# Designing a minibinder for a thioredoxin-like fold protein

The target is a thioredoxin-like fold domain-containing protein from Planctomycetota.

Target sequence: MEVQIFGRQNCGKCSSIKHKVEHLIQKLGLGTAATMAFFDMDTADGMAEGAFYDVHEIPTTIIKENGRDLVRWDGEVPDVLELSRYFAAERQAGPARVENAC

Starting binder sequence: QDLLYEVFLKLEKYSENYKGDKEKVEKMKRRLRIAKELIKKYAPDYEGDYSKAFKLIKDNIDLLSEEDKNEFKHFKSGRLFYVISLVLKKQ

Predicted structure:
């Protein structure tokens, strides 16, 4: 699972979503099953990535599973409960697949 | 190097290497081509300075032909225009 966050430096909403995602990854033990990438829209790399994914406001958060967009929020910060549903599903899939003891 | 020029180069490379949705790739390639054609036609002296080129075009929109105004308007509604606007605000 990959979480893409498009934002800028000195953006309170951007910091909020970053902290929420980092917290959930840590809390749910997903350090190897989930990754977070921050794309700084003040850099050429971030701007190019954002343009390709049709980013038109910040923060924009895209959660991807196997390269496919699972959910996306444009210009808003989802609450932790809403975010946790996607991460909880990844925990069940990722750890169960790796441990595949059953 | 001009920041917007770097962004356009990176977008071209990304579009060439992207293996996913082909319609998204072709749409982005079309946007890039239109932007370059407008620069070549209306701001040829700024071919390496896209930020100044688009500022010139935007500031002189009334001098464009009606066809080119329509192309620029369609280009403005695309997500690439959001990126151009961000770069131009930094000036």
């Amino acid at each position: 699972m990959e979480v893409q966050i498009f934002g800028r430096q000195n953006c309170g909403k951007c910091s909020s979503i970053k902290h929420k995602v980092e917290h959930l990854i840590q809390k749910l033990g997903l350090g190897t099953a989930a990754t977070m990438a921050f794309f700084d829209m003040d850099t050429a790399d971030g701007m190019a990535e954002g343009a390709f994914y049709d980013v038109h406001e910040i923060p924009t958060t895209i959660i991807k599973e196997n390269g496919r967009d699972l959910v996306r929020w444009d210009g808003e910060v989802p609450d932790v409960l809403e975010l946790s549903r996607y991460f909880a599903a990844e925990r069940q899939a990722g750890p169960a697949r790796v441990e595949n003891a059953c | 190097q001009d920041l917007l020029y770097e962004v356009f180069l990176k977008l071209e490379k990304y579009s060439e290497n992207y293996k996913g949705d082909k319609e998204k790739v072709e749409k982005m390639k079309r946007r890039l081509r239109i932007a370059k054609e407008l620069i070549k036609k209306y701001a040829p002296d700024y071919e390496g300075d896209y930020s100044k080129a688009f500022k010139l075009i935007k500031d002189n929109i009334d001098l464009l032909s009606e066809e080119d105004k329509n192309e620029f308007k369609h280009f403005k509604s695309g997500r690439l225009f959001y990126v151009i606007s961000l770069v131009l605000k930094k000036q």

All structures and outcomes here are computed predictions, not experimental measurements.

## Binder helices 1 and 5

Problem 1. The starting design is the first baseline. Is a version with L to M at position 3, S to G at position 15 and Y to M at position 82 a better binder?

Solution. No, it is predicted to be poorer, so the baseline stays. Binder L3 rests on target A44 and M47, S15 grazes target F52, and Y82 lies against target H56. The variant cannot be placed reliably. Glycine may destabilize helix 1, or the ring at 82 may be missed.

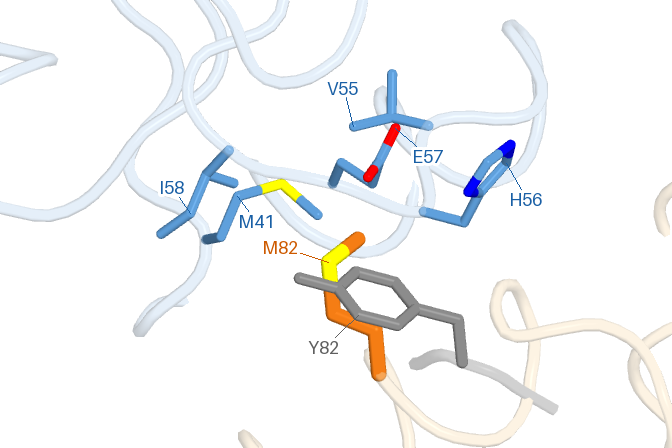
Y to M at position 82, with the old side chain gray, the new one orange, and target residues including H56 and E57 blue. Only one of the repeated predictions is pictured each time, with dashes for its possible hydrogen bonds; the discussion ignores those that don't recur across predictions.

Problem 2. What do K to V at position 10 and Y to T at position 14 do to the interaction?

Solution. They loosen the predicted interaction and are dropped. On helix 1, K10 forms a salt bridge with target D45, while Y14 hydrogen-bonds to target E49 and Y53. No dependable pose emerges, perhaps because valine has no charge and threonine lacks tyrosine's reach.

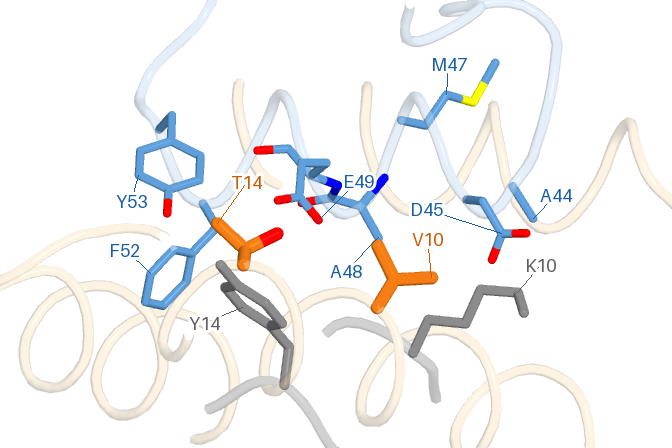
K to V at position 10 and Y to T at position 14, overlaid on the earlier pose beside target D45, E49 and Y53.

Problem 3. How is affinity expected to respond to L to W at position 11 and R to E at position 79?

Solution. A decrease is expected, and the baseline stands. Binder L11 sits among target A48, A51 and F52, and R79 hydrogen-bonds to target H56 and the D54 backbone. The variant's placement is uncertain, but tryptophan may be too bulky, and glutamate may repel D54.

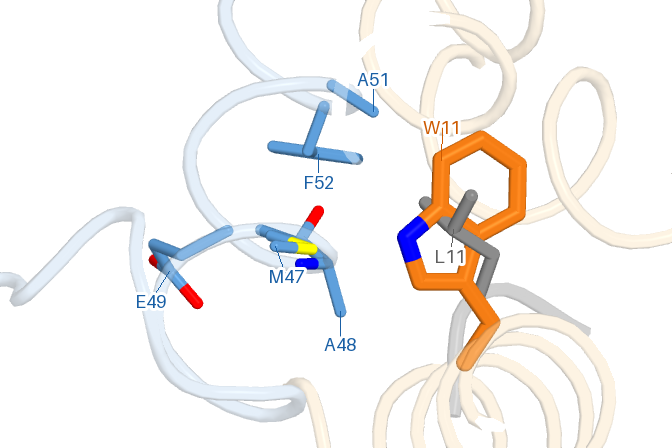
L to W at position 11, beside target A48, A51 and F52.

## Around target F52 and D54

Problem 4. Do K to R at position 24 and R to S at position 79 leave binding unchanged?

Solution. No, predicted binding rises sharply, and this becomes the baseline. On helix 2, K24 only touches target F52, whereas R24 also hydrogen-bonds to its backbone, meets target Y53 and forms salt bridges with target D54 and D69. On helix 5, S79 trades arginine's hydrogen bonds for one to the backbone of target A51, perhaps letting the helix settle closer. Either change could drive the gain.

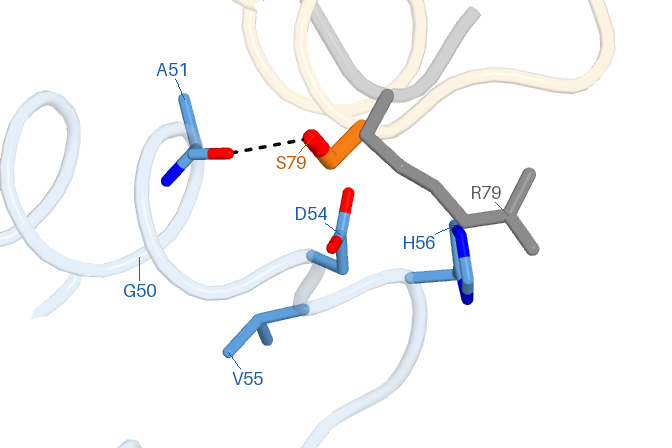
R to S at position 79, beside target A51, D54 and H56.

Problem 5. Do L to H at position 11, Y to Q at position 18 and V to E at position 25 make a better binder?

Solution. No, the prediction is a far poorer binder, which is set aside. All three original residues touch target F52, from helix 1, a loop and helix 2. The variant has no trustworthy pose; polar replacements probably spoil the ring's nonpolar surroundings.

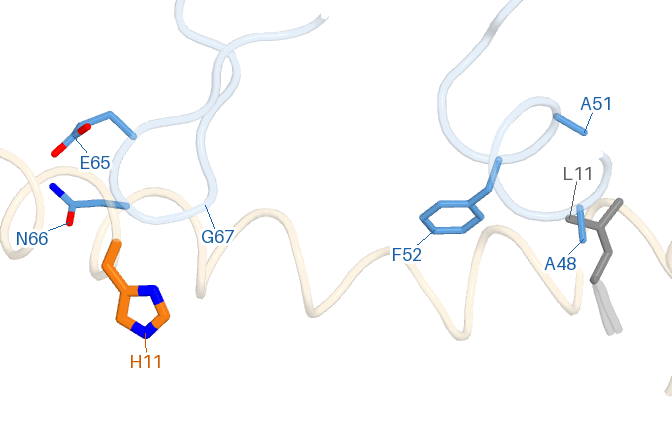
L to H at position 11, overlaid on the earlier pose beside target A48, A51 and F52.

Problem 6. How do Y to I at position 18 and V to I at position 83 affect the interaction?

Solution. They loosen the modelled interaction, and neither is kept. Binder I18 still touches target F52 but lacks tyrosine's hydrogen bond to target Y53. Binder I83 meets target M47 and A51, as valine does. Elsewhere, binder R24 loses its bond to the F52 backbone and binder L86 leaves target M41, suggesting a shifted fit.

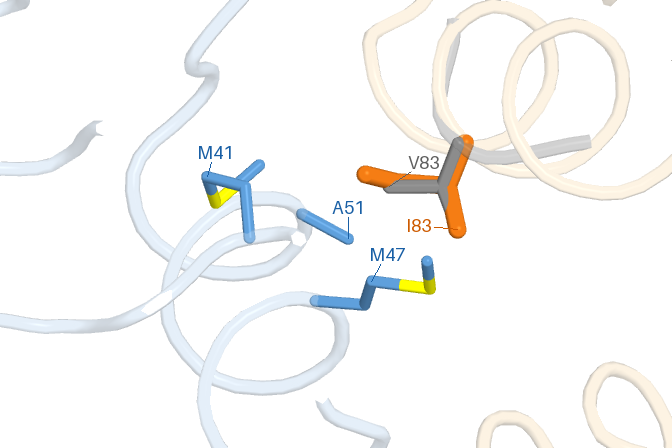
V to I at position 83, beside target M41, M47 and A51.

Problem 7. What is the expected effect on affinity of R to L at position 24, K to E at position 76 and G to T at position 78?

Solution. Predicted affinity increases, and all three enter the baseline. Binder L24 stays against target F52 and Y53, an aromatic surface suited to leucine, but gives up arginine's salt bridges and hydrogen bond. Before and after, position 76 has no lasting contact and position 78 only brushes target H56. Binder V25 leaves target F52, while S79 gains a hydrogen bond to target D54, which may help offset the losses.

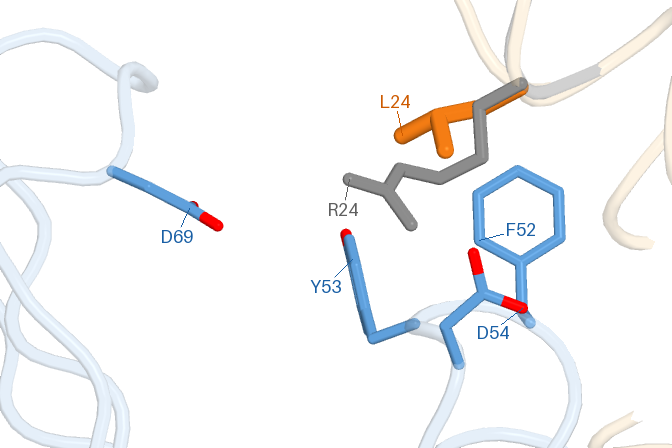
R to L at position 24, beside target F52, Y53, D54 and D69.

## The salt bridges and their neighbors

Problem 8. Is binding unchanged by K to A at position 27 and K to Y at position 90?

Solution. No, computed binding goes down, so both lysines stay. Binder K27 pairs with target D54, and K90 with target D42. Alanine makes no steady contact, while tyrosine hydrogen-bonds to target R8 and removes a positive charge near it. The lost salt bridges seem to outweigh that relief.

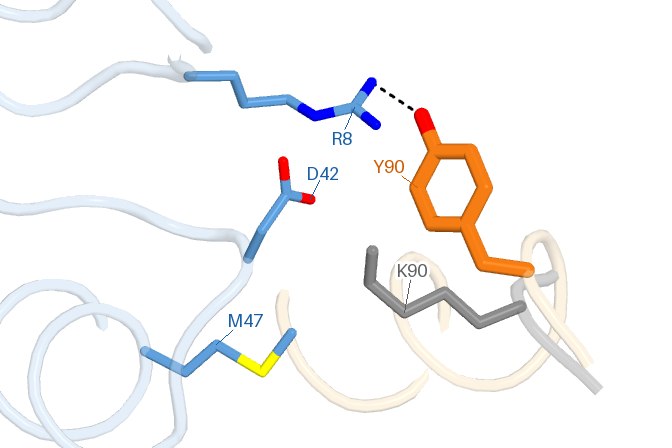
K to Y at position 90, beside target R8, D42 and M47.

Problem 9. Is the binder better with K to E at position 10, L to A at position 11 and I to E at position 34?

Solution. No, it is predicted to be much poorer, and the baseline holds. No reliable pose is found. Glutamate at 10 would face target D45, lysine's partner, with a like charge, and alanine probably leaves a gap beside target A48, A51 and F52. Binder I34 has no steady target contact, so any effect there may involve folding.

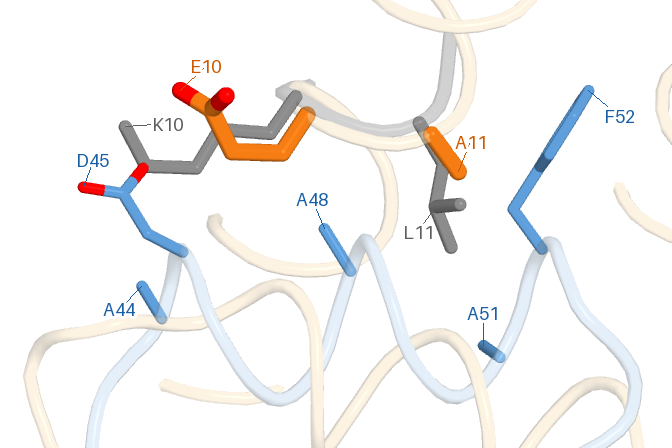
K to E at position 10 and L to A at position 11, overlaid on the earlier pose beside target D45, A48 and F52.

Problem 10. What happens to the interaction with Y to F at position 82 and L to Y at position 86?

Solution. Nothing notable; the predicted interaction holds, and the baseline is retained. Binder F82 keeps target H56 and E57 and adds I58. Binder Y86 trades target M41 for M47, I58 and a hydrogen bond to D42. Meanwhile, binder K90 stops packing against target D42 and Y14 swaps target F52 for A48, so gains and losses may cancel.

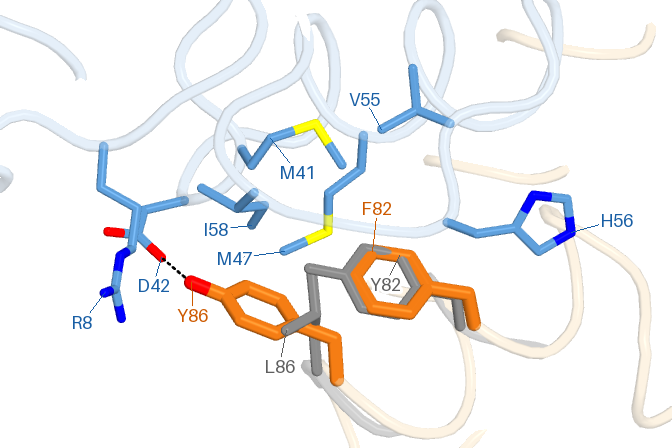
Y to F at position 82 and L to Y at position 86, beside target D42, M47, H56 and I58.

## Around target A51

Problem 11. What is expected of affinity after L to F at position 11, L to E at position 24 and Y to L at position 82?

Solution. A large decrease is predicted, and nothing carries forward. Binder F11 keeps target A51 and F52 but loses A48. Binder E24 abandons target F52 and Y53 and puts a negative charge near D54, a likely penalty. Binder L82 keeps target H56 but loses E57, and the backbones of binder S77 and S79 no longer bond to H56.

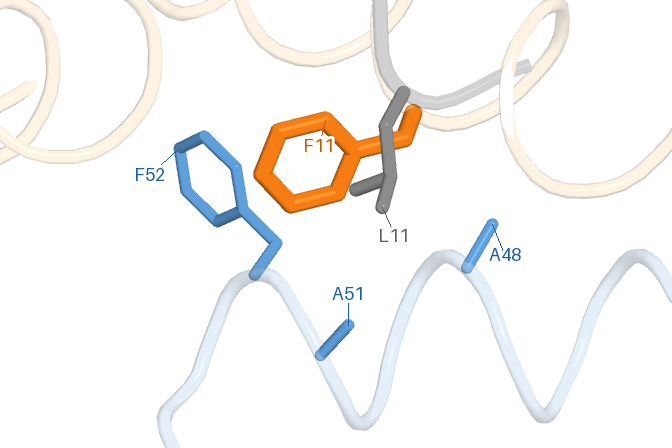
L to F at position 11, beside target A48, A51 and F52.

Problem 12. Does binding stay the same with L to W at position 11 and Y to L at position 18?

Solution. No, predicted binding falls steeply, and the variant is discarded. Both original residues touch target F52, and the new complex cannot be modelled with confidence. Tryptophan at 11 also accompanies the decline in trial 3, which suggests crowding, though neither trial isolates it.

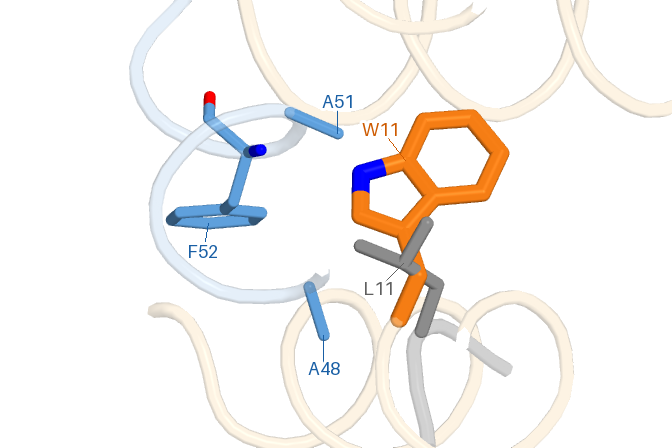
L to W at position 11, with target A48, A51 and F52.

Problem 13. Does a better binder result from L to Y at position 3, E to I at position 6 and S to H at position 79?

Solution. No, a far poorer one is predicted, leaving the baseline in place. Binder L3 and E6 lean on target A44, while S79 hydrogen-bonds with target A51, D54 and H56. The variant's pose is unresolved, but histidine may be too large for serine's niche.

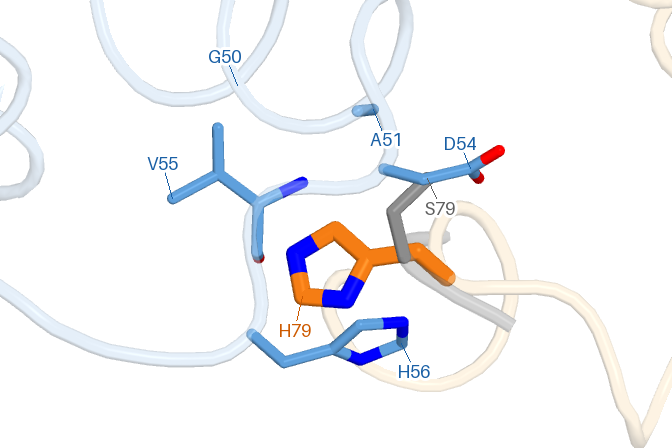
S to H at position 79, beside target A51, D54 and H56.

## The target helix and the H56 loop

Problem 14. What do L to I at position 3, Y to K at position 14 and Y to F at position 82 do to the interaction?

Solution. They tighten the predicted interaction and join the baseline. Binder I3 keeps leucine's contacts with target A44 and M47. Binder K14 replaces tyrosine's hydrogen bonds with a salt bridge to target E49, while lying along F52 and Y53. Binder F82 again adds target I58, although L86 and K90 lose packing against target M41 and D42, respectively. The new salt bridge plausibly helps, but its share is not isolated.

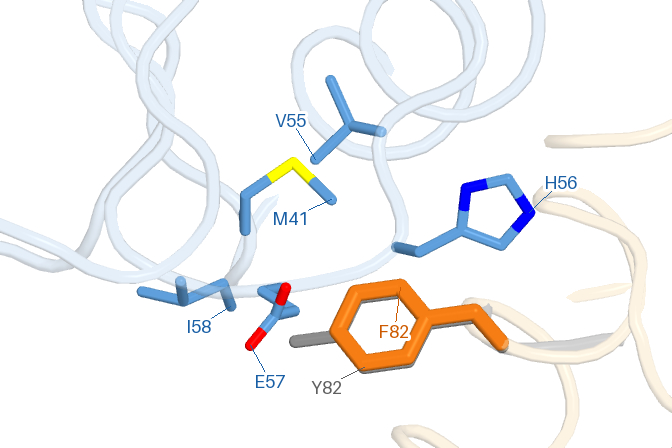
Y to F at position 82, beside target H56, E57 and I58.

Problem 15. What affinity effect is expected from M to Q at position 28 and V to A at position 83?

Solution. None to speak of is predicted, so the baseline stays. Both original residues pack against target A51, and both replacements lose that packing. Binder Q28 still touches target F52 and hydrogen-bonds to target D54 and the A51 and F52 backbones, which may compensate. Binder A83 retains target M47.

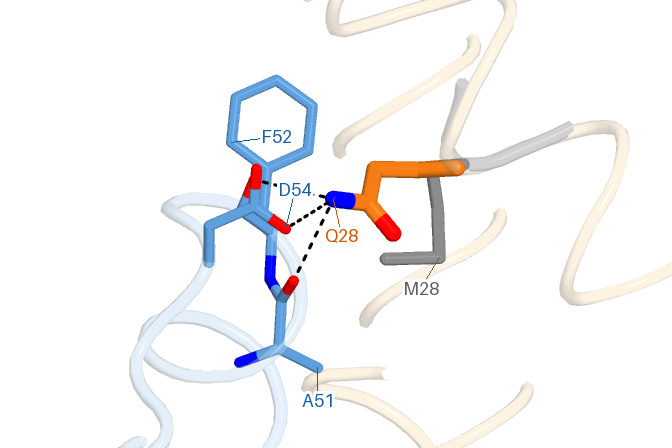
M to Q at position 28, beside target A51, F52 and D54.

Problem 16. Do L to R at position 24, F to Y at position 82 and I to M at position 84 leave binding unchanged?

Solution. No, modelled binding goes down, and the baseline is kept. Binder R24 regains its salt bridges with target D54 and D69, Y82 adds target V55 to phenylalanine's contacts, and position 84 still has no steady contact. These additions do not explain the decline. Binder S79 does lose its hydrogen bond to target D54, mirroring trial 7, so arginine may compete for that partner.

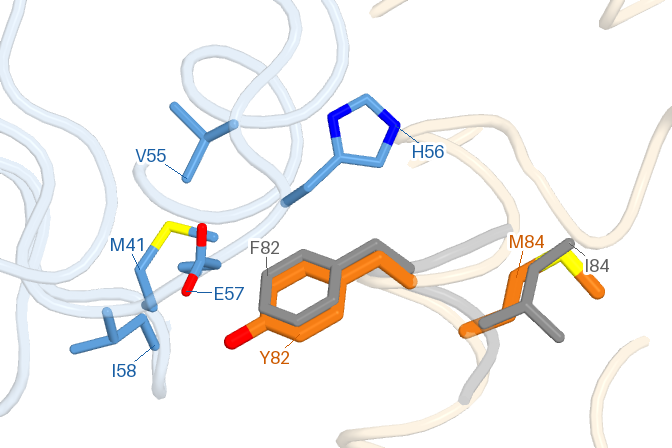
F to Y at position 82 and I to M at position 84, with target V55, H56, E57 and I58.

## The whole interface

The best design comes from trial 14. It has a confidently modelled interface and is predicted to bind far better than the start, from which it differs by I3, K14, L24, E76, T78, S79 and F82.

Final binder sequence: QDILYEVFLKLEKKSENYKGDKELVEKMKRRLRIAKELIKKYAPDYEGDYSKAFKLIKDNIDLLSEEDKNEFKHFESTSLFFVISLVLKKQ

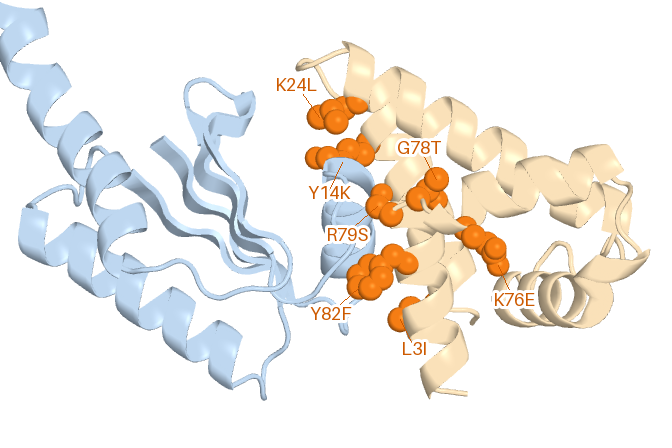
The final complex, with the target pale blue, the binder pale orange and side chains that differ from the start as orange spheres.

The predictions favor a nonpolar center. Binder I3, V7, V83 and V87 surround target M47, while L11, Y18, L24 and M28 gather around target F52. Leucine looks safest at 11, since larger, smaller and polar replacements all appear in poorer designs, though always alongside other changes. Glutamine at 28 and alanine at 83 are tolerated together.

Around that center, the predictions favor positive side chains facing the target's acids: binder K10 with D45, K14 with E49, K27 and R31 with D54, and K90 with D42. Position 24 is the exception, where designs with leucine outperform their arginine counterparts. Along the target's H56 loop, the favored residues are a small hydrogen-bonding serine at 79 and an aromatic ring at 82. The predictions argue against bulk at 79, polar replacements at 11, and acidic side chains facing target D45 or D54.